# Fitting a minibinder to a SnoaL-like polyketide cyclase

How can a helix cover greasy side chains while accommodating the charged ones beside them? That is the problem posed by this site on a SnoaL-like polyketide cyclase from Chitinophaga, where phenylalanine, proline and valine lie among arginines, a lysine and a glutamate. All structures and binding effects here are computed predictions, not experimental measurements.

Target sequence: MTNKNIVKKYFDSINENDFDAIRQYLAEDHRFYNPATEQPLDTAGHLGIMERRAAAFDGQYVLEQVLAEGDYVTVNGRWEGIHKGAFNGIPATGNTVVFRWIDLLEIKDGKISAEHIEFNPATLVAQLKTPAKI

Starting binder, 92 residues: SKIEEPFDVLMYKANEAGDIVKTITDEKSLDQFEQNLERLVEKAEEIFESFEESPESAEEEKLYREFVEEFDKAIEKVYDKVIEEREKIRSQ

Structure prediction before any mutation:
């Protein structure tokens, strides 16, 4: 399986909220780099963030470009969803949320050994604070 | 607004830190997390100083004060969680 296909199936598993499948794509020594903190998370920390976001939003990643070179895959695209549960102290709003993200993934022995994500949190928060229109 | 956007980013980072600290299981990682939290606070103080010098209206001043208060409360909660997680780690 190519590194591109590994990453595409990884995101399919995320979009299905299949945490058992997600875990199978992550290396034992997986490190997740989140722009909110400078500290990488291990598998448990990364899965914890995914679970909390799945509880707060009903949404999916849309992969617009997937590029690979050597052991690295980069993805850019957007995430789309509906704010259905509490997030960052903001109760569910029912708002549609769209933000763009970029992801750099390192593949080692067919597993994701590292993942670095970037997105603009201001875009996300602003959409949660916008009053719903009738 | 120009005031609201930087504070929204700061609040996002503080709330994420509060969730992340619960997943830390060793003292070295917790020390690193606390150092990173201190850098976030230092960056926030720089941003606060830039707005404190010249609020353009009474409305801006009110928003600024509310954001500073909200951020300080969020950071206090994160430091409380650091204390709790350190106690858990040391009791194992």

The binder meets the site mainly through helix 1, with helix 2 at the edge. Every mutation is in the binder. Each design is built from and compared with the current lead, initially the starting sequence.

## Helix 1 and its helix 2 flank

Problem: Binder Tyr12 rests against target Ala36, Phe87, Phe119, Pro121 and Val125 and hydrogen-bonds to Arg53. Phe33, on helix 2, grazes target Gln39. Is Tyr12→Glu/Phe33→Gln harmful or helpful?

Solution: Very harmful, the prediction suggests, and no reliable binding arrangement emerges. A charge probably suits the ring's nonpolar surroundings poorly, though either mutation could contribute.

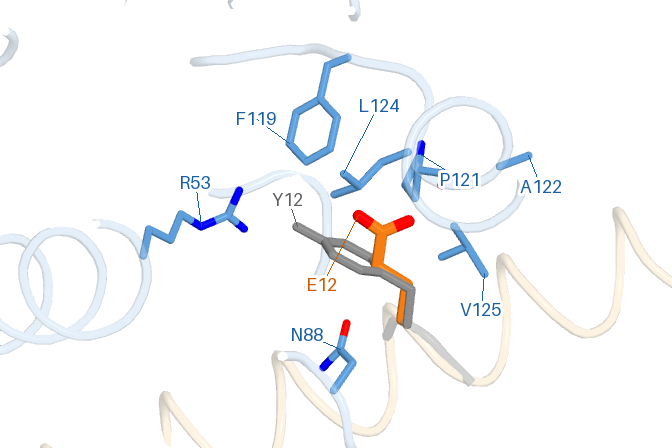
Tyr12→Glu overlaid on the lead's pose near target Arg53, Phe119 and Pro121, with the old side chain gray, the new orange and target residues blue. In every panel, a dashed line is a polar contact in that particular model; the text follows the consensus of the predictions, so the two can differ.

Problem: Binder Asn15 touches target Asn88. What does Asn15→Tyr do to binding?

Solution: Nothing notable; predicted binding holds steady, and the lead stays. Tyrosine keeps Asn88 and reaches Gly89, so there seems to be room for a ring.

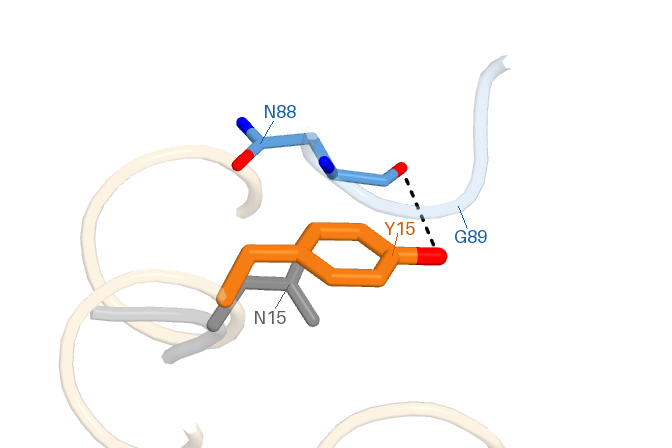
Asn15→Tyr beside target Asn88 and Gly89.

Problem: Binder Lys13 contacts target Ala36, and binder Asn36 brushes target Glu38 and Gln39. True or false: with Lys13→Thr/Asn36→His, the binder binds less well than the current lead.

Solution: True; predicted binding is far weaker, and the binder's placement is uncertain. Threonine may cover Ala36 poorly, or histidine may crowd the edge.

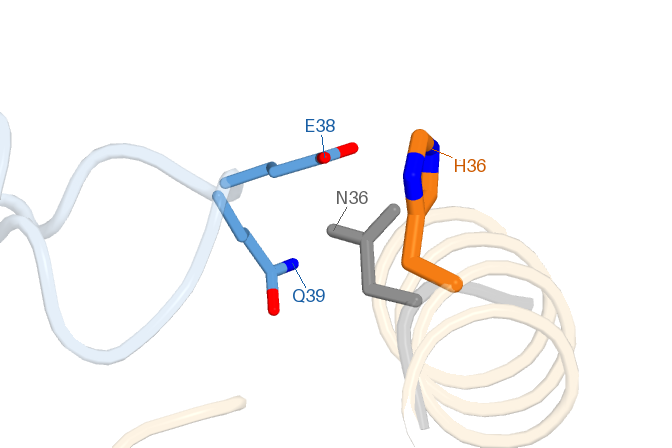
Asn36→His overlaid on the lead's pose near target Glu38 and Gln39.

Problem: Binder Glu16 touches target Ala36 and forms a salt bridge with Arg53, while Asn15 meets target Asn88. Could you assess whether Asn15→Tyr/Glu16→Asp makes a better or a worse binder?

Solution: A worse one, as modelled, with no dependable pose. Since Tyr15 alone is neutral, suspicion falls on aspartate, which keeps the charge but shortens the reach.

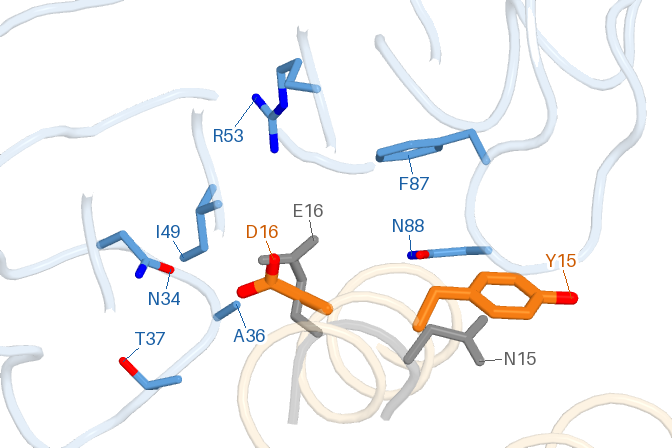
Asn15→Tyr/Glu16→Asp near target Ala36, Arg53 and Asn88.

Problem: Binder Tyr12 occupies the patch around target Phe119, and Asp19 pairs with target Arg52. Classify Tyr12→His/Asp19→Glu as affinity-enhancing, affinity-reducing or neutral.

Solution: Strongly affinity-reducing in the prediction, with the complex left ill-defined. Glutamate preserves the charge, so the smaller, more polar ring is the likelier cause.

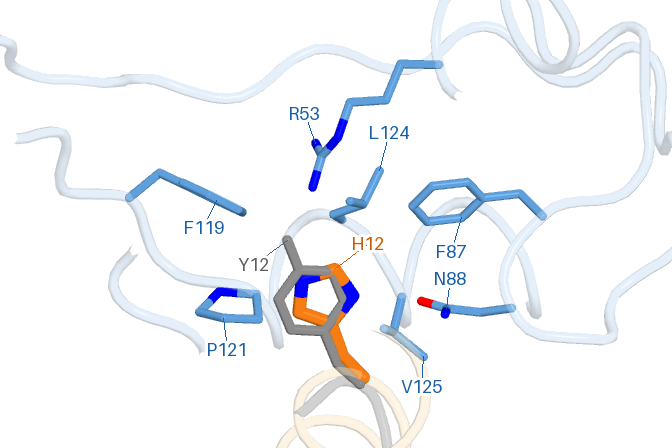
Tyr12→His overlaid on the lead's pose near target Phe87, Phe119 and Pro121.

Problem: Binder Glu5 lies against target Ala122, and Phe33 skims target Gln39. Rank Glu5→Ser/Phe33→Thr against the current lead: which binds more strongly?

Solution: The lead, by a wide predicted margin; the variant finds no convincing position. These modest contacts do not explain so large a loss.

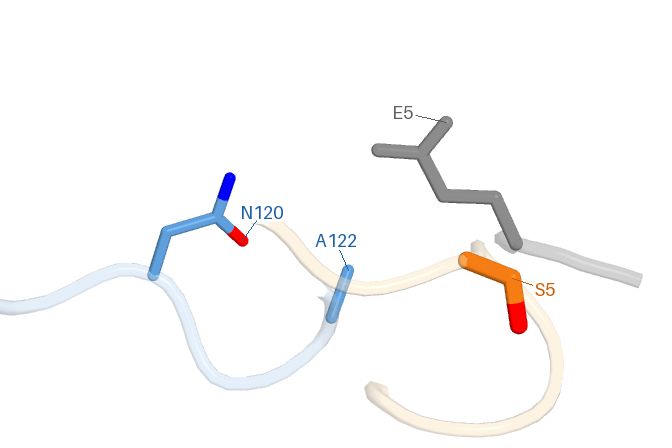
Glu5→Ser overlaid on the lead's pose near target Asn120 and Ala122.

Problem: Binder Tyr12 covers nonpolar target surface, and Asp19 offsets the charge of target Arg52. Is Tyr12→His/Asp19→Ser harmful or helpful?

Solution: Very harmful, by computation, and the docking is unreliable. Both histidine designs suffer with different residues at 19, which points toward position 12 without isolating it.

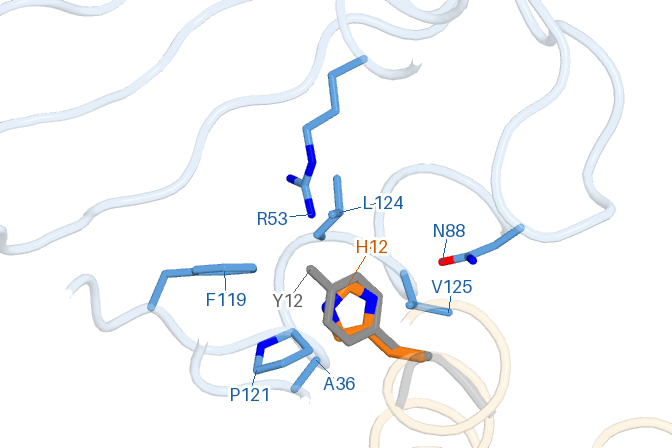
Tyr12→His overlaid on the lead's pose near target Ala36, Phe119 and Val125.

Problem: Binder Glu16 sits between target Ala36 and Arg53. What does Glu16→His do to binding?

Solution: It greatly weakens predicted binding, leaving no trustworthy pose. Together with the aspartate result, this suggests that both length and negative charge matter here.

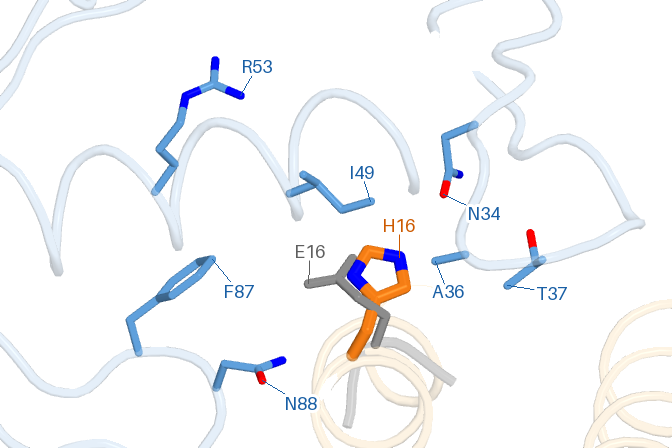
Glu16→His near target Ala36, Thr37, Ile49 and Arg53.

Problem: Binder Asp8 touches target Val125 and forms a salt bridge with Lys129; Tyr12 also meets Val125. True or false: Asp8→Trp/Tyr12→Asn binds less well than the current lead.

Solution: True, and the predicted drop is large, with no clear binding mode. Losing both a charge pair and the tyrosine ring may be responsible.

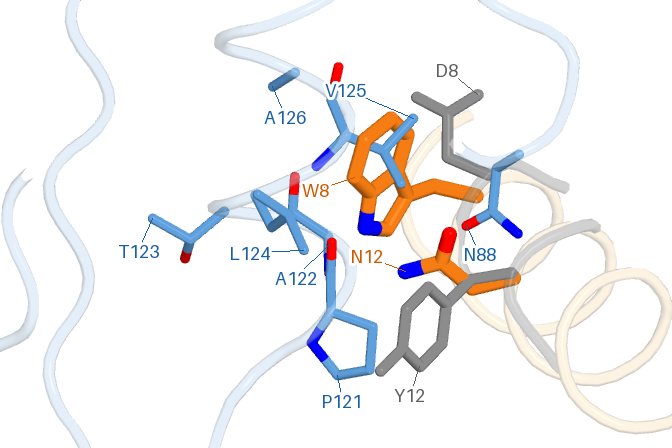
Asp8→Trp/Tyr12→Asn overlaid on the lead's pose near target Pro121, Ala122 and Val125.

## Around the target's arginines

Problem: Binder Lys22 has no persistent target contact, and Phe33 only grazes target Gln39. Would you judge Lys22→Asp/Phe33→His a better or a worse binder?

Solution: A better one, as predicted, and it becomes the current lead. Neither new residue steadily touches the target. However, binder Glu16 switches its salt bridge from target Arg53 to Arg52, and Glu5 gains a hydrogen bond to target Asn120. Replacing positive charge with negative near the arginines may help, but the mutations are not separated.

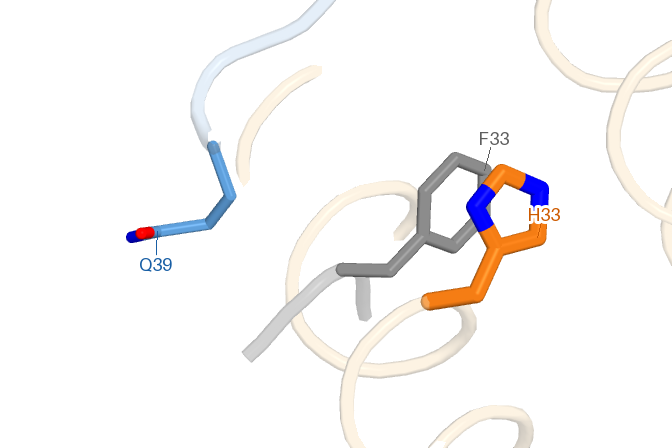
Phe33→His near target Gln39.

Problem: Binder Asp19 lies against target Arg52 in a salt bridge. Is Asp19→Met affinity-enhancing, affinity-reducing or neutral?

Solution: Affinity-reducing, in the model. Methionine still touches Arg52, but binder Asp19 and Glu16 both lose their salt bridges to it. Asp22 picks one up, apparently without making up the loss.

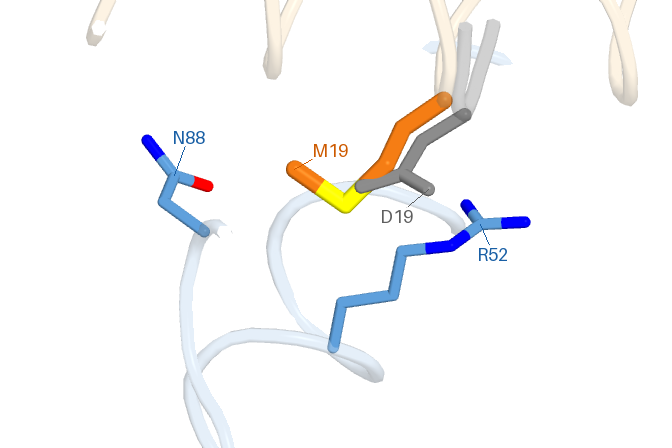
Asp19→Met beside target Arg52 and Asn88.

## The nonpolar patch and its border

Problem: Binder Tyr12 contacts target Ala36, Phe87, Phe119 and Pro121, while Asn15 now hydrogen-bonds to target Asn88. Which binds more strongly, Tyr12→Asp/Asn15→Asp or the current lead?

Solution: The lead is predicted to be far stronger, and the variant cannot be placed reliably. Burying a carboxylate is probably costly, and Asp15 also lacks asparagine's hydrogen-bond donor.

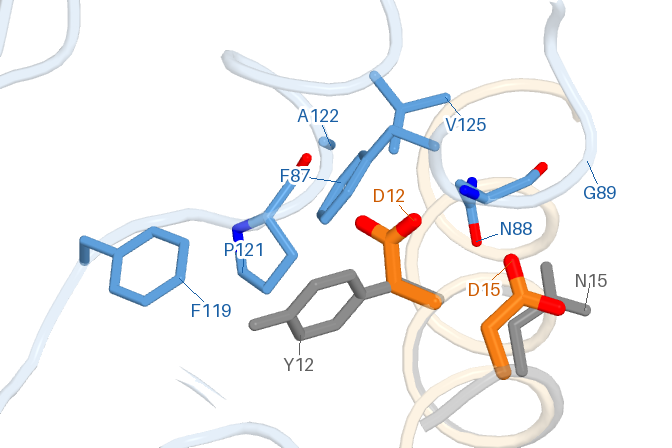
Tyr12→Asp/Asn15→Asp overlaid on the lead's pose near target Phe87, Asn88 and Phe119.

Problem: Binder Glu16 touches target Ala36 and pairs with Arg52. Is Glu16→Lys harmful or helpful?

Solution: Very harmful, according to the prediction, which yields no credible pose. Reversing the charge probably turns attraction to the arginines into repulsion.

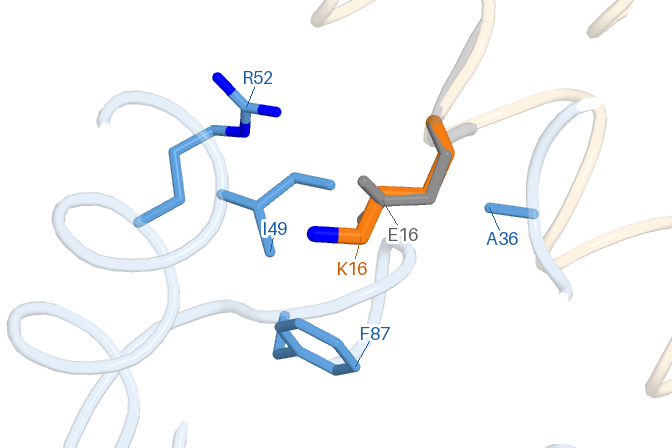
Glu16→Lys overlaid on the lead's pose near target Ala36, Ile49 and Arg52.

## The rim of the interface

Problem: Binder Asp8 contacts target Ala122 and Val125 and pairs with Lys129. Binder Asn36 touches target Gln39. What does Asp8→Trp/Asn36→Tyr do to binding?

Solution: It weakens predicted binding. Trp8 spreads over target Ala122, Val125, Ala126 and Lys129, while Tyr36 meets target Thr37 and Glu38 and hydrogen-bonds to the Ala36 backbone. The added surface may not repay the lost salt bridges from binder Asp8 and Glu16.

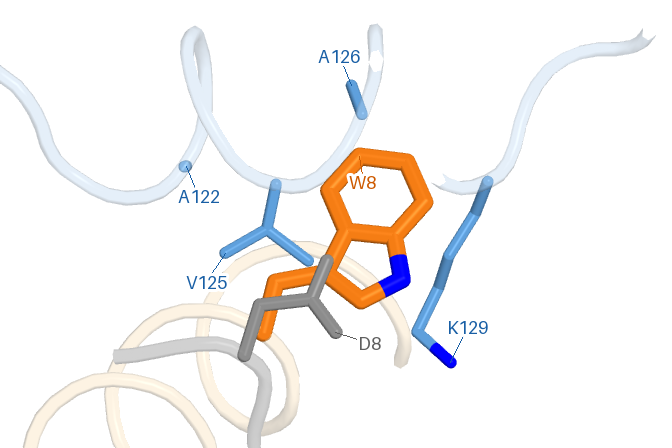
Asp8→Trp beside target Ala122, Val125, Ala126 and Lys129.

Problem: Binder Asn36 rests on target Gln39. True or false: with Asn36→Ser, the binder binds less well than the current lead.

Solution: False; it is predicted to bind better and becomes the lead. Serine only brushes target Glu38 and Gln39, but binder Thr23 gains contact with target Ala44 and Gly45, and binder Arg39 with Glu38. A smaller side chain may let the helices settle closer, consistent with the poorer histidine and tyrosine designs.

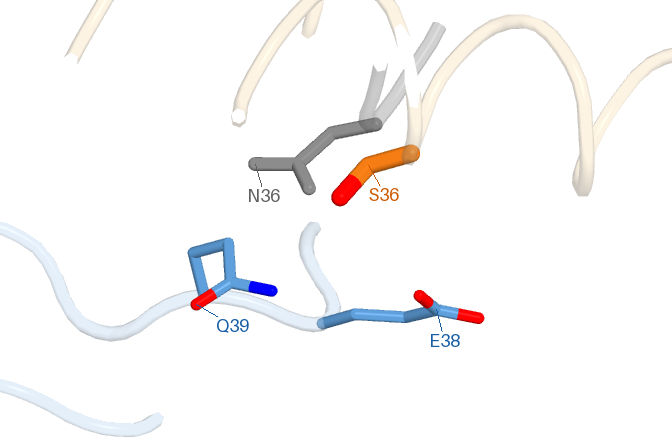
Asn36→Ser near target Glu38 and Gln39.

## The middle of helix 1

Problem: Binder Asn15 hydrogen-bonds to target Asn88, and Asp19 pairs with target Arg52. Could you assess whether Asn15→Trp/Asp19→Met makes a better or a worse binder?

Solution: A better one, by computation, and both mutations join the lead. Trp15 reaches target Phe87, Asn88, Ile90, Val125 and Leu128. Met19 contacts target Ile49, Arg52, Phe87 and Asn88, and its backbone hydrogen-bonds to Arg52. Since methionine alone hurts an earlier lead, the two may work as a hydrophobic pair, although Trp15 is never tested alone.

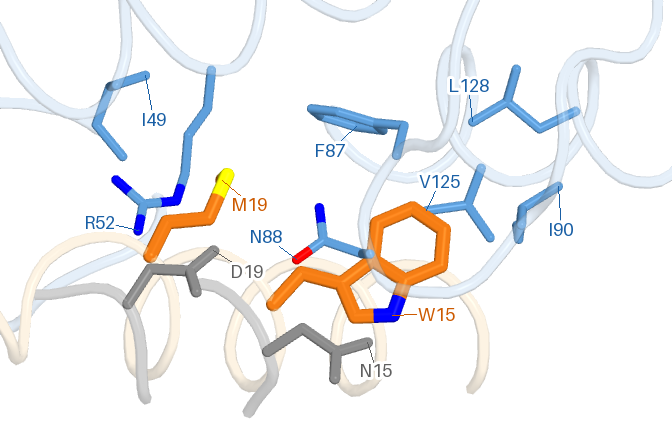
Asn15→Trp/Asp19→Met among target Ile49, Arg52, Phe87, Ile90 and Leu128.

Problem: Binder Ala17 makes no lasting target contact. Classify Ala17→Asn as affinity-enhancing, affinity-reducing or neutral.

Solution: Affinity-reducing, as predicted, so the lead stays. Asparagine hydrogen-bonds to the backbone of target Ala36, but binder Tyr12, Glu16 and Ile20 lose contact with target Val125, Thr37 and Gly45, respectively. The larger residue may nudge the helix out of place.

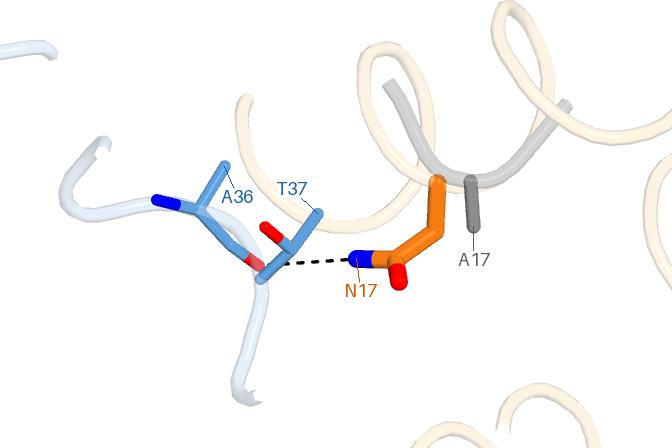
Ala17→Asn beside target Ala36 and Thr37.

## What this target wants

The best design carries Asn15→Trp/Asp19→Met/Lys22→Asp/Phe33→His/Asn36→Ser. Its predicted binding is far better than the start's, and its interface is modelled with confidence.

Final sequence: SKIEEPFDVLMYKAWEAGMIVDTITDEKSLDQHEQSLERLVEKAEEIFESFEESPESAEEEKLYREFVEEFDKAIEKVYDKVIEEREKIRSQ

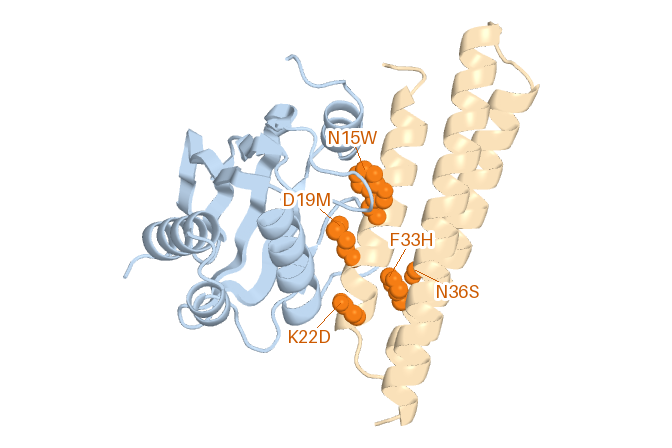
The final complex, with the target pale blue, the binder pale orange and side chains that differ from the start as orange spheres.

The predictions favor a hydrophobic stripe on binder helix 1: Tyr12 against target Phe119 and Pro121, Trp15 against Phe87, Ile90 and Leu128, and Met19 and Ile20 against Ile49. Met19 is favored only in the design that also has Trp15. Every design replacing Tyr12 fares far worse, though each carries a second mutation.

They also favor glutamate at binder position 16 over every replacement tried, even though in the final model it lies against target Ala36, Thr37 and Ile49 without a salt bridge. Charge pairs line the rim: binder Asp8 with target Lys129, Asp22 with Arg52, and Arg39 with Glu38. Small residues suit binder positions 17 and 36.

The models argue against small or charged replacements for Tyr12, positive charge facing the arginines, and added bulk or hydrogen bonds that come at the expense of neighboring contacts.